# Nanobody variants against a bacterial VOC domain-containing protein

Target, a bacterial VOC domain-containing protein: MLGSQNIDVSRYFYSSLMDMMGAKKVADSKTFLAWSFGDEKPVLAIGTPFDGEDASYGNGTMVALAASSVEDVDKLHKKALALGGQNEGDPGVRSGGFYCAYFRDLDGNKLNFHCKP

Starting nanobody, numbered sequentially: QVQLVESGGGLVQAGGSLRLSCAASGFTPGIFYVAWFRRAPGKEREFVAAISFRGGAEFYTDSVKGRFTISRDHAKNTVSLQMNSLRPEDTAVYYCATSDTRKGKFYWGQGTRVTVSA

Folding the sequences together gives this model.
Amino acid sequence: MLGSQNIDVSRYFYSSLMDMMGAKKVADSKTFLAWSFGDEKPVLAIGTPFDGEDASYGNGTMVALAASSVEDVDKLHKKALALGGQNEGDPGVRSGGFYCAYFRDLDGNKLNFHCKP
Amino acid sequence: QVQLVESGGGLVQAGGSLRLSCAASGFTPGIFYVAWFRRAPGKEREFVAAISFRGGAEFYTDSVKGRFTISRDHAKNTVSLQMNSLRPEDTAVYYCATSDTRKGKFYWGQGTRVTVSA
Repeated sequence: MLGSQNIDVSRYFYSSLMDMMGAKKVADSKTFLAWSFGDEKPVLAIGTPFDGEDASYGNGTMVALAASSVEDVDKLHKKALALGGQNEGDPGVRSGGFYCAYFRDLDGNKLNFHCKP
Repeated sequence: QVQLVESGGGLVQAGGSLRLSCAASGFTPGIFYVAWFRRAPGKEREFVAAISFRGGAEFYTDSVKGRFTISRDHAKNTVSLQMNSLRPEDTAVYYCATSDTRKGKFYWGQGTRVTVSA
């Protein structure tokens, strides 16, 4: 689960990206959001801390989102930056052979979009 | 330390306009957006609008779309909320707010009152 200090900002940031990925929203409340990518696949979940702890990203923690193609990785990364995300690595092939693009959302969570080219 | 100070509130008749400003200081690289919230008497704070600093993306709650415009002035280090076609239900104390993602802290201004009379 990713941390969010403001669920409404996270909702607006992620709704376009998740629509582009074909994900289905499965939870939407004042404190929690979740999208499904299909059966047997991980859910992306975003929430505010229950006990009032600040939402923060962990060092070395990254959420990886599988996209369908190189073109989708490029489009998703471009959209994430247009929505105010911070660029953490332009789309390109990385060691291990995956095509990856990296960003941080508006809460500082690190994510990538990737595919097998 | 992040500090946020709102101004521009007041009394206005329905159909009128107001421009709120949020003067910001102490911003750090961990600040990615500024948001406006409001609290009507007896109600919880609710999200109104936000602007991202990278990309300039604007986000609005449905009830204010088309009437409110959020903008940022880099030279004055301010974020503004232009409120047009005001309605009595827009009556609230308006707050600007932001998150410092490196410190994991959320910051609020003290608020500015907007009263919309019928």

All structures and binding effects described here are computed predictions, not measurements.

1. The first mutant combines F32→W and Y33→M in CDR1 with G104→H in CDR3. Originally, F32 rests on target L106, Y33 on target V9 and L106, and the G104 backbone hydrogen-bonds to target Q5. By the model, this mutant is far less likely to bind than the starting design. It has no reliable pose, and the loss cannot be assigned to any one replacement.

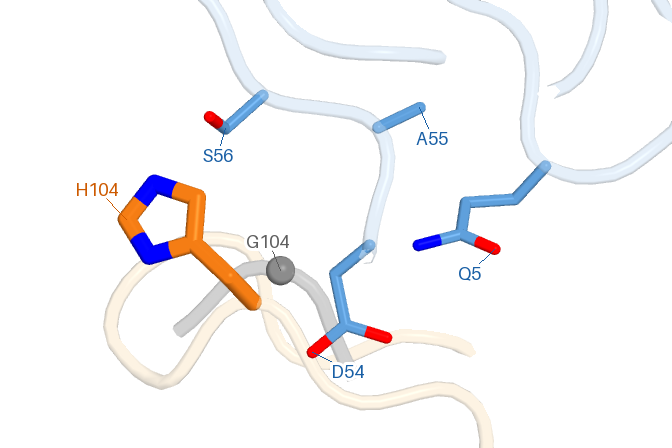
G104→H overlaid on the earlier pose near target Q5 and D54, with the old side chain gray, the new orange and target residues blue. Here and below, any dashes link polar atoms that lie close in one sampled model; only those that persist from model to model count as bonds in the text.

2. S52→G and G55→R in CDR2 accompany G104→P. Binder S52 hydrogen-bonds to the target's L83 backbone and touches its L106, G55 grazes target L81 and A82, and G104 bonds to target Q5. Predicted binding becomes much less likely, with no dependable placement. Losing a hydroxyl at 52 or stiffening the backbone at 104 could each contribute.

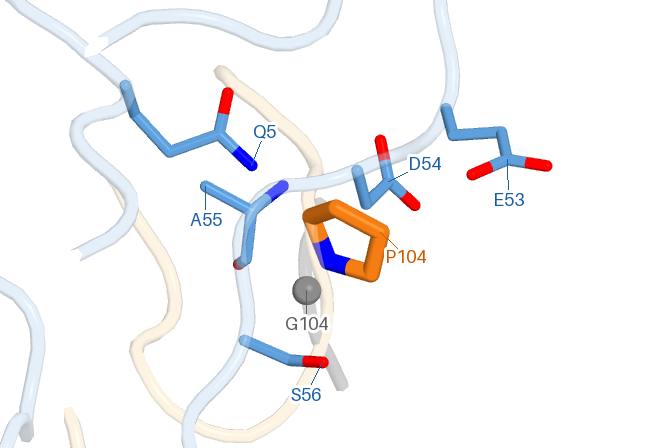
G104→P overlaid on the earlier pose, beside target Q5, D54 and S56.

3. F32→S and S99→Q replace binder residues that lie against target L106 and Q5, respectively. The model finds binding about as likely as before, so the starting design stays. S32 keeps its contact and hydrogen-bonds to the target's L106 backbone, while Q99 adds a hydrogen bond to target D107. These bonds may only offset the loss of the aromatic ring.

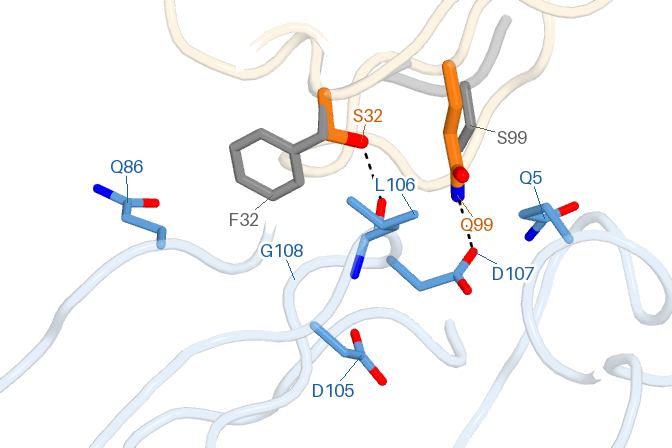
S99→Q and F32→S with target Q5, L106 and D107.

4. Y33→W and S52→L come with F59→R in CDR2. All three original residues touch target L106, and F59 also covers target V9, Y12 and L83. The mutant is far less likely to bind, by the model, and its pose is uncertain. A charge on this hydrophobic patch is a plausible cost, though not separable from the other replacements.

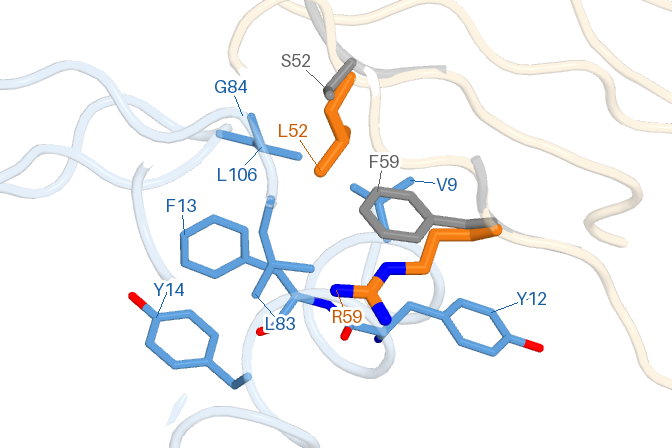
F59→R and S52→L overlaid on the earlier pose, with target V9, Y12, L83 and L106.

5. Y33→L alone changes the binder ring that lies on target V9 and L106. The computed likelihood of binding drops sharply, and no trustworthy pose emerges. Leucine is also hydrophobic, so tyrosine's shape, reach or hydroxyl probably matters.

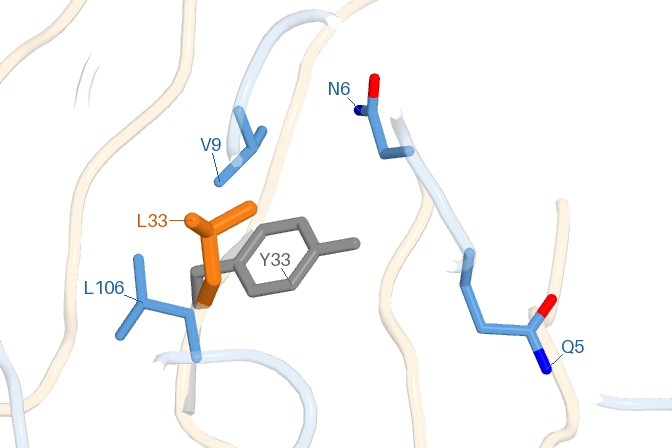
Y33→L overlaid on the earlier pose, near target V9 and L106.

6. S52→V replaces the binder serine that bonds to the target's L83 backbone and touches its L106. The model rates this mutant less likely to bind. Its placement is uncertain, but valine has no hydroxyl for that hydrogen bond, which may explain the decline.

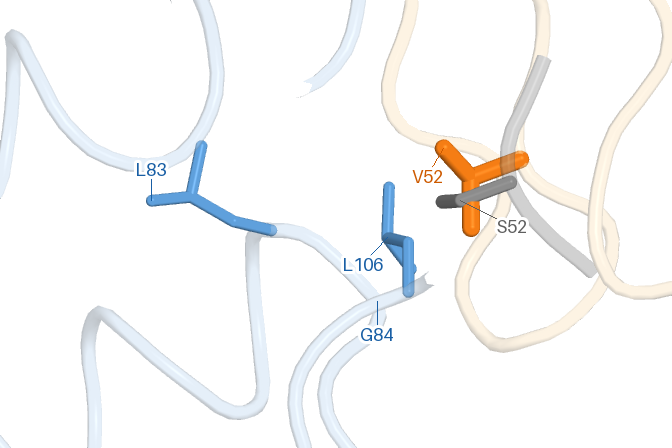
S52→V with target L83, G84 and L106.

7. F106→Y adds a hydroxyl to a CDR3 ring that sits against target Q5 and N6. This mutant is more likely to bind, by the model, and becomes the best design so far. Y106 retains only the Q5 contact, while binder F32 gains one with target D105. A more polar ring may suit these amide-bearing neighbours, although no new hydrogen bond appears.

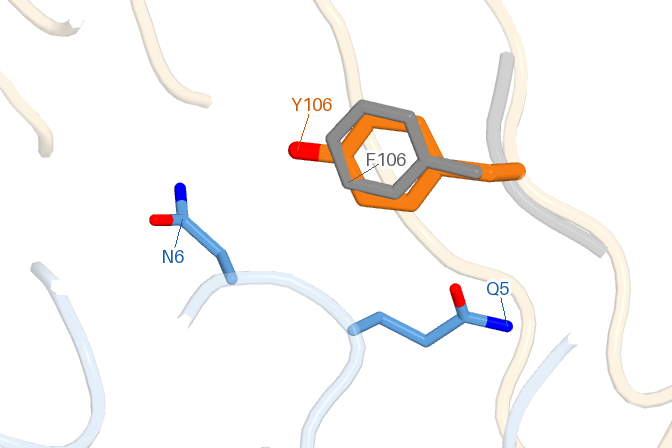
F106→Y beside target Q5 and N6.

8. Y106→E exchanges the new tyrosine, which leans on target Q5, for an acid. Binding is predicted to be far less likely than for mutant 7. With no reliable pose, the cause is unclear; the ring may supply packing that this version of the binder needs.

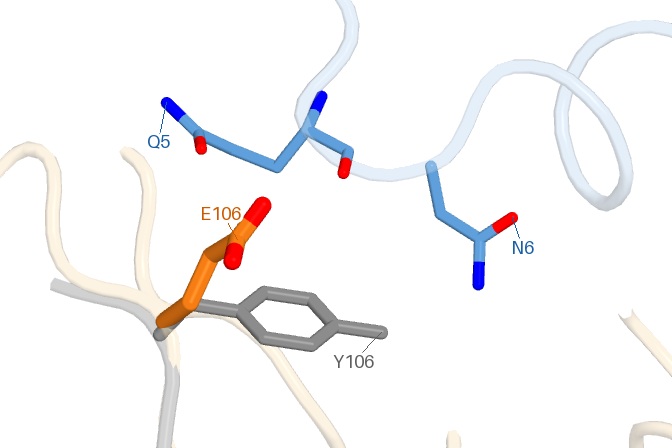
Y106→E beside target Q5 and N6.

9. R54→K and G55→Y alter neighbours in CDR2. R54 lies against target G84 and Q86, with a backbone-to-backbone hydrogen bond to G84, and G55 skims target L81 and A82. The model makes binding much less likely and cannot settle on a pose. The loop may need arginine's reach or glycine's flexibility.

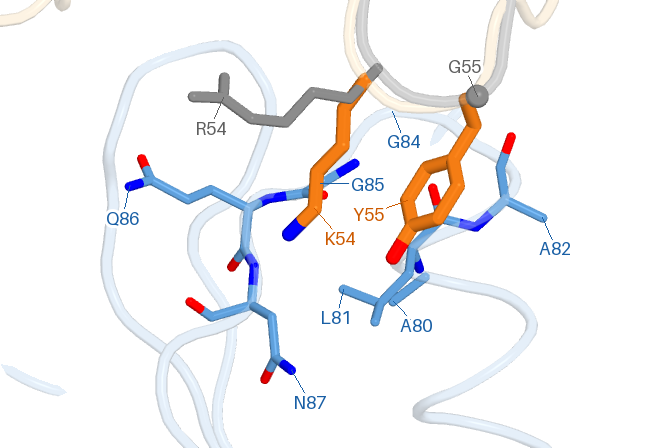
R54→K and G55→Y overlaid on the earlier pose, with target L81, A82, G84 and Q86.

10. S52→T, G104→R and Y106→E are made together. Beforehand, S52 bonds to the target's L83 backbone, G104 only brushes target Q5 and D54 to S56, and Y106 rests on target Q5. By the model, the mutant is more likely to bind, and all three replacements carry forward. T52 keeps the hydrogen bond and adds packing against target L83 and G84, while R104 reaches target D54 and Y57. E106 hardly meets target Q5, binder F32 loses target D105, and binder F59 loses target L106. Threonine's extra methyl, arginine's charge near an acid, or both may compensate for a glutamate that was costly alone.

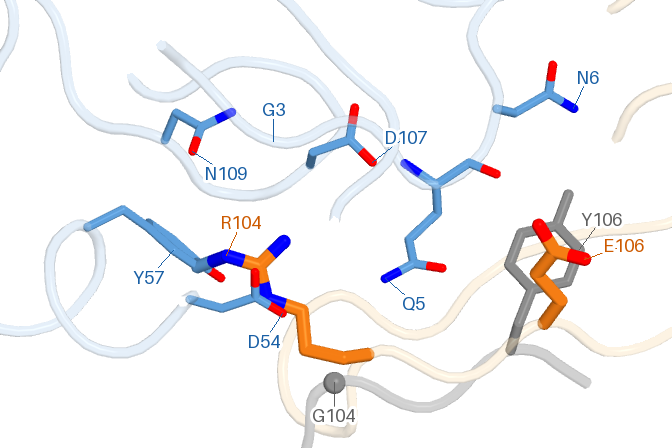
G104→R and Y106→E with target Q5, D54 and Y57.

11. This mutant carries Y33→H, G56→V and T101→S. Y33 contacts target V9 and L106, G56 in CDR2 grazes target A82, and T101 in CDR3 meets target D107. Against mutant 10, modelled binding is far less likely, and no firm pose results. The change at 33 is a reasonable suspect given mutant 5, but the others may contribute.

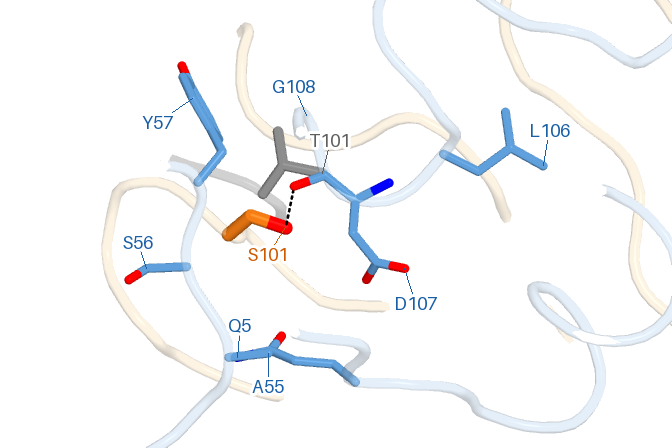
T101→S with target L106, D107 and G108.

12. Y33→L is paired with S99→V, changing the binder residues that touch target V9 and L106, and target Q5, respectively. The pair is much less likely to bind, by the model. No dependable contacts emerge, but valine at 99 evidently does not rescue leucine at 33.

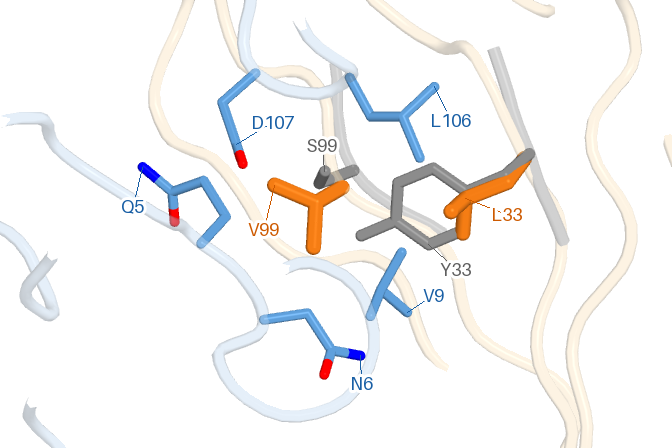
Y33→L and S99→V overlaid on the earlier pose, with target Q5, V9 and L106.

13. F32→N, Y33→V and E106→N remove the CDR1 rings lying on target L106 and V9, and the acid that skims target Q5. The model judges binding less likely. N32 hydrogen-bonds to the target's G84 backbone, V33 still touches target V9 and L106, and N106 remains marginal. Binder F47 gains target V9 and the R104 backbone bonds to target Q5, but T52 loses both its bond and its packing with target L83. That loss and the missing rings may outweigh the gains.

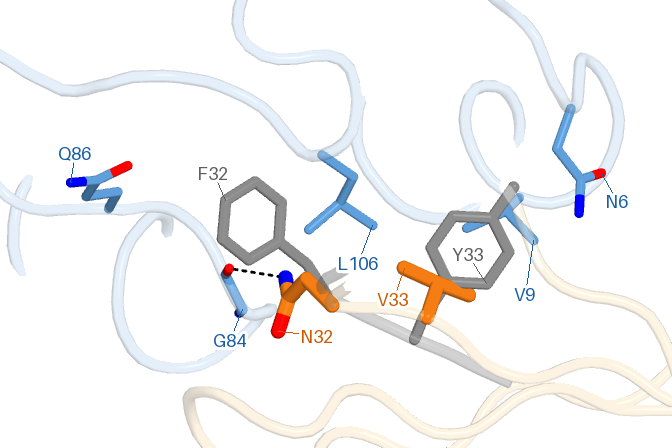
Y33→V and F32→N with target V9, G84 and L106.

14. F53→L changes a CDR2 residue with no consistent target contact, and E106→Q neutralises the acid at the edge of target Q5. Binding is more likely, by the model, making this the best design so far. Q106 hydrogen-bonds to the target's Q5 backbone, binder F32 gains target Q86 and D105, and binder F47 gains target V9. Glutamine can donate a hydrogen bond where glutamate cannot, which may help. L53 still has no steady contact, though an indirect effect is possible.

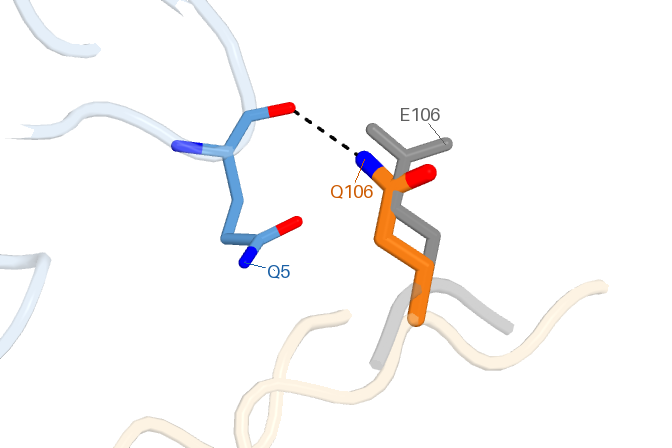
E106→Q beside target Q5.

15. Y33→V, now on its own, shortens the side chain covering target V9 and L106. Relative to mutant 14, the predicted chance of binding falls steeply, and the pose is unresolved. As with leucine, an aliphatic group seems a poor substitute for tyrosine. The contacts do not establish why mutant 13 suffers less.

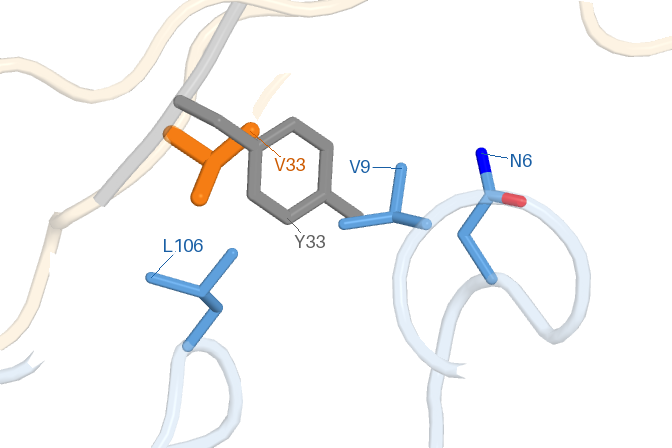
Y33→V with target N6, V9 and L106.

16. A57→F in CDR2 and S99→T enlarge residues that touch target L83 and Q5, respectively. This mutant comes out far less likely to bind in the model. Both new residues keep those partners, and binder R54 loses target Q86. Crowding is possible, but such small contact changes do not explain so large a drop.

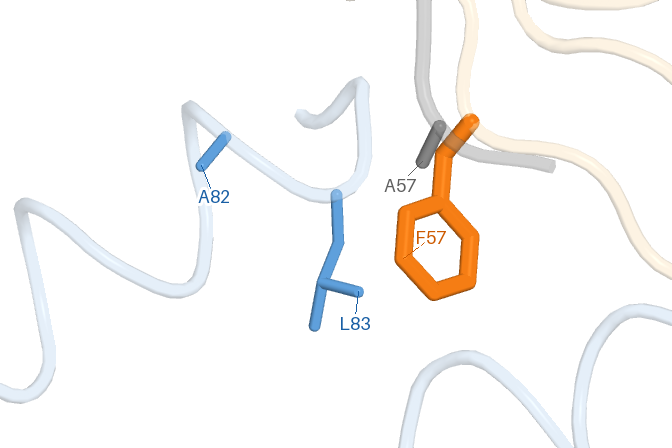
A57→F beside target A82 and L83.

17. F32→N is combined with T52→W. F32 lies across target Q86, D105 and L106, while T52 nestles among target L83, G84 and L106, bonding to the L83 backbone. By the model, binding is much less likely, with no credible pose. Tryptophan lacks the hydroxyl and is probably too large here, although the replacement at 32 may also cost something.

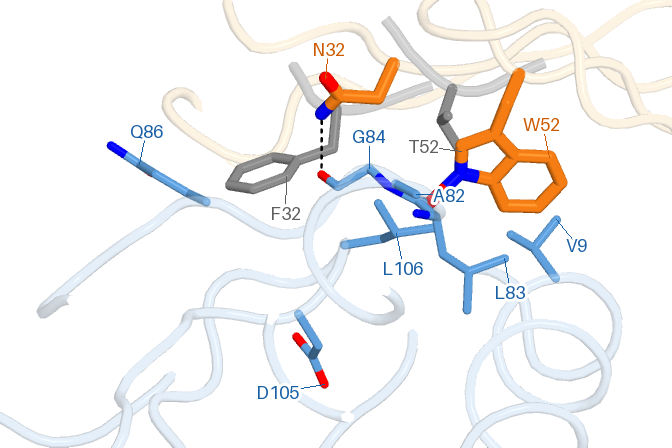
T52→W and F32→N with target L83, G84, Q86 and L106.

The best design overall is mutant 14, which the model finds far more likely to bind than the start. It differs from the start by S52→T, F53→L, G104→R and F106→Q, and its interface is predicted with confidence.

Final sequence: QVQLVESGGGLVQAGGSLRLSCAASGFTPGIFYVAWFRRAPGKEREFVAAITLRGGAEFYTDSVKGRFTISRDHAKNTVSLQMNSLRPEDTAVYYCATSDTRKRKQYWGQGTRVTVSA

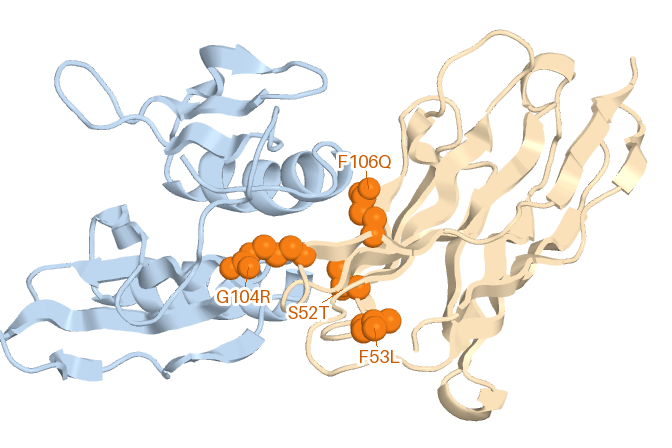
The final complex, with the target pale blue, the binder pale orange and side chains that differ from the start as orange spheres.

The predictions favor aromatic cover over the target's hydrophobic V9, Y12, L83 and L106, supplied by binder F32, Y33, F59 and framework F47, alongside a small A57. Tyrosine at 33 is the clearest preference, since every mutant lacking it fares worse. Position 32 is more tolerant, accepting serine when paired with Q99. At 52, they favor a small hydroxyl-bearing residue, threonine or serine, that bonds to the target's L83 backbone.

In CDR3, the favored design is polar: R104 forms a salt bridge with target D54 in the final model, and Q106 bonds to the target's Q5 backbone, though neither replacement is tested alone. The predictions argue against aliphatic residues at binder 33, losing the hydroxyl at 52, and introducing glutamate alone at 106. Bulk at binder 52 or 55 to 57, charge at 59, and histidine or proline at 104 also look unfavorable, on the weaker evidence of combined replacements.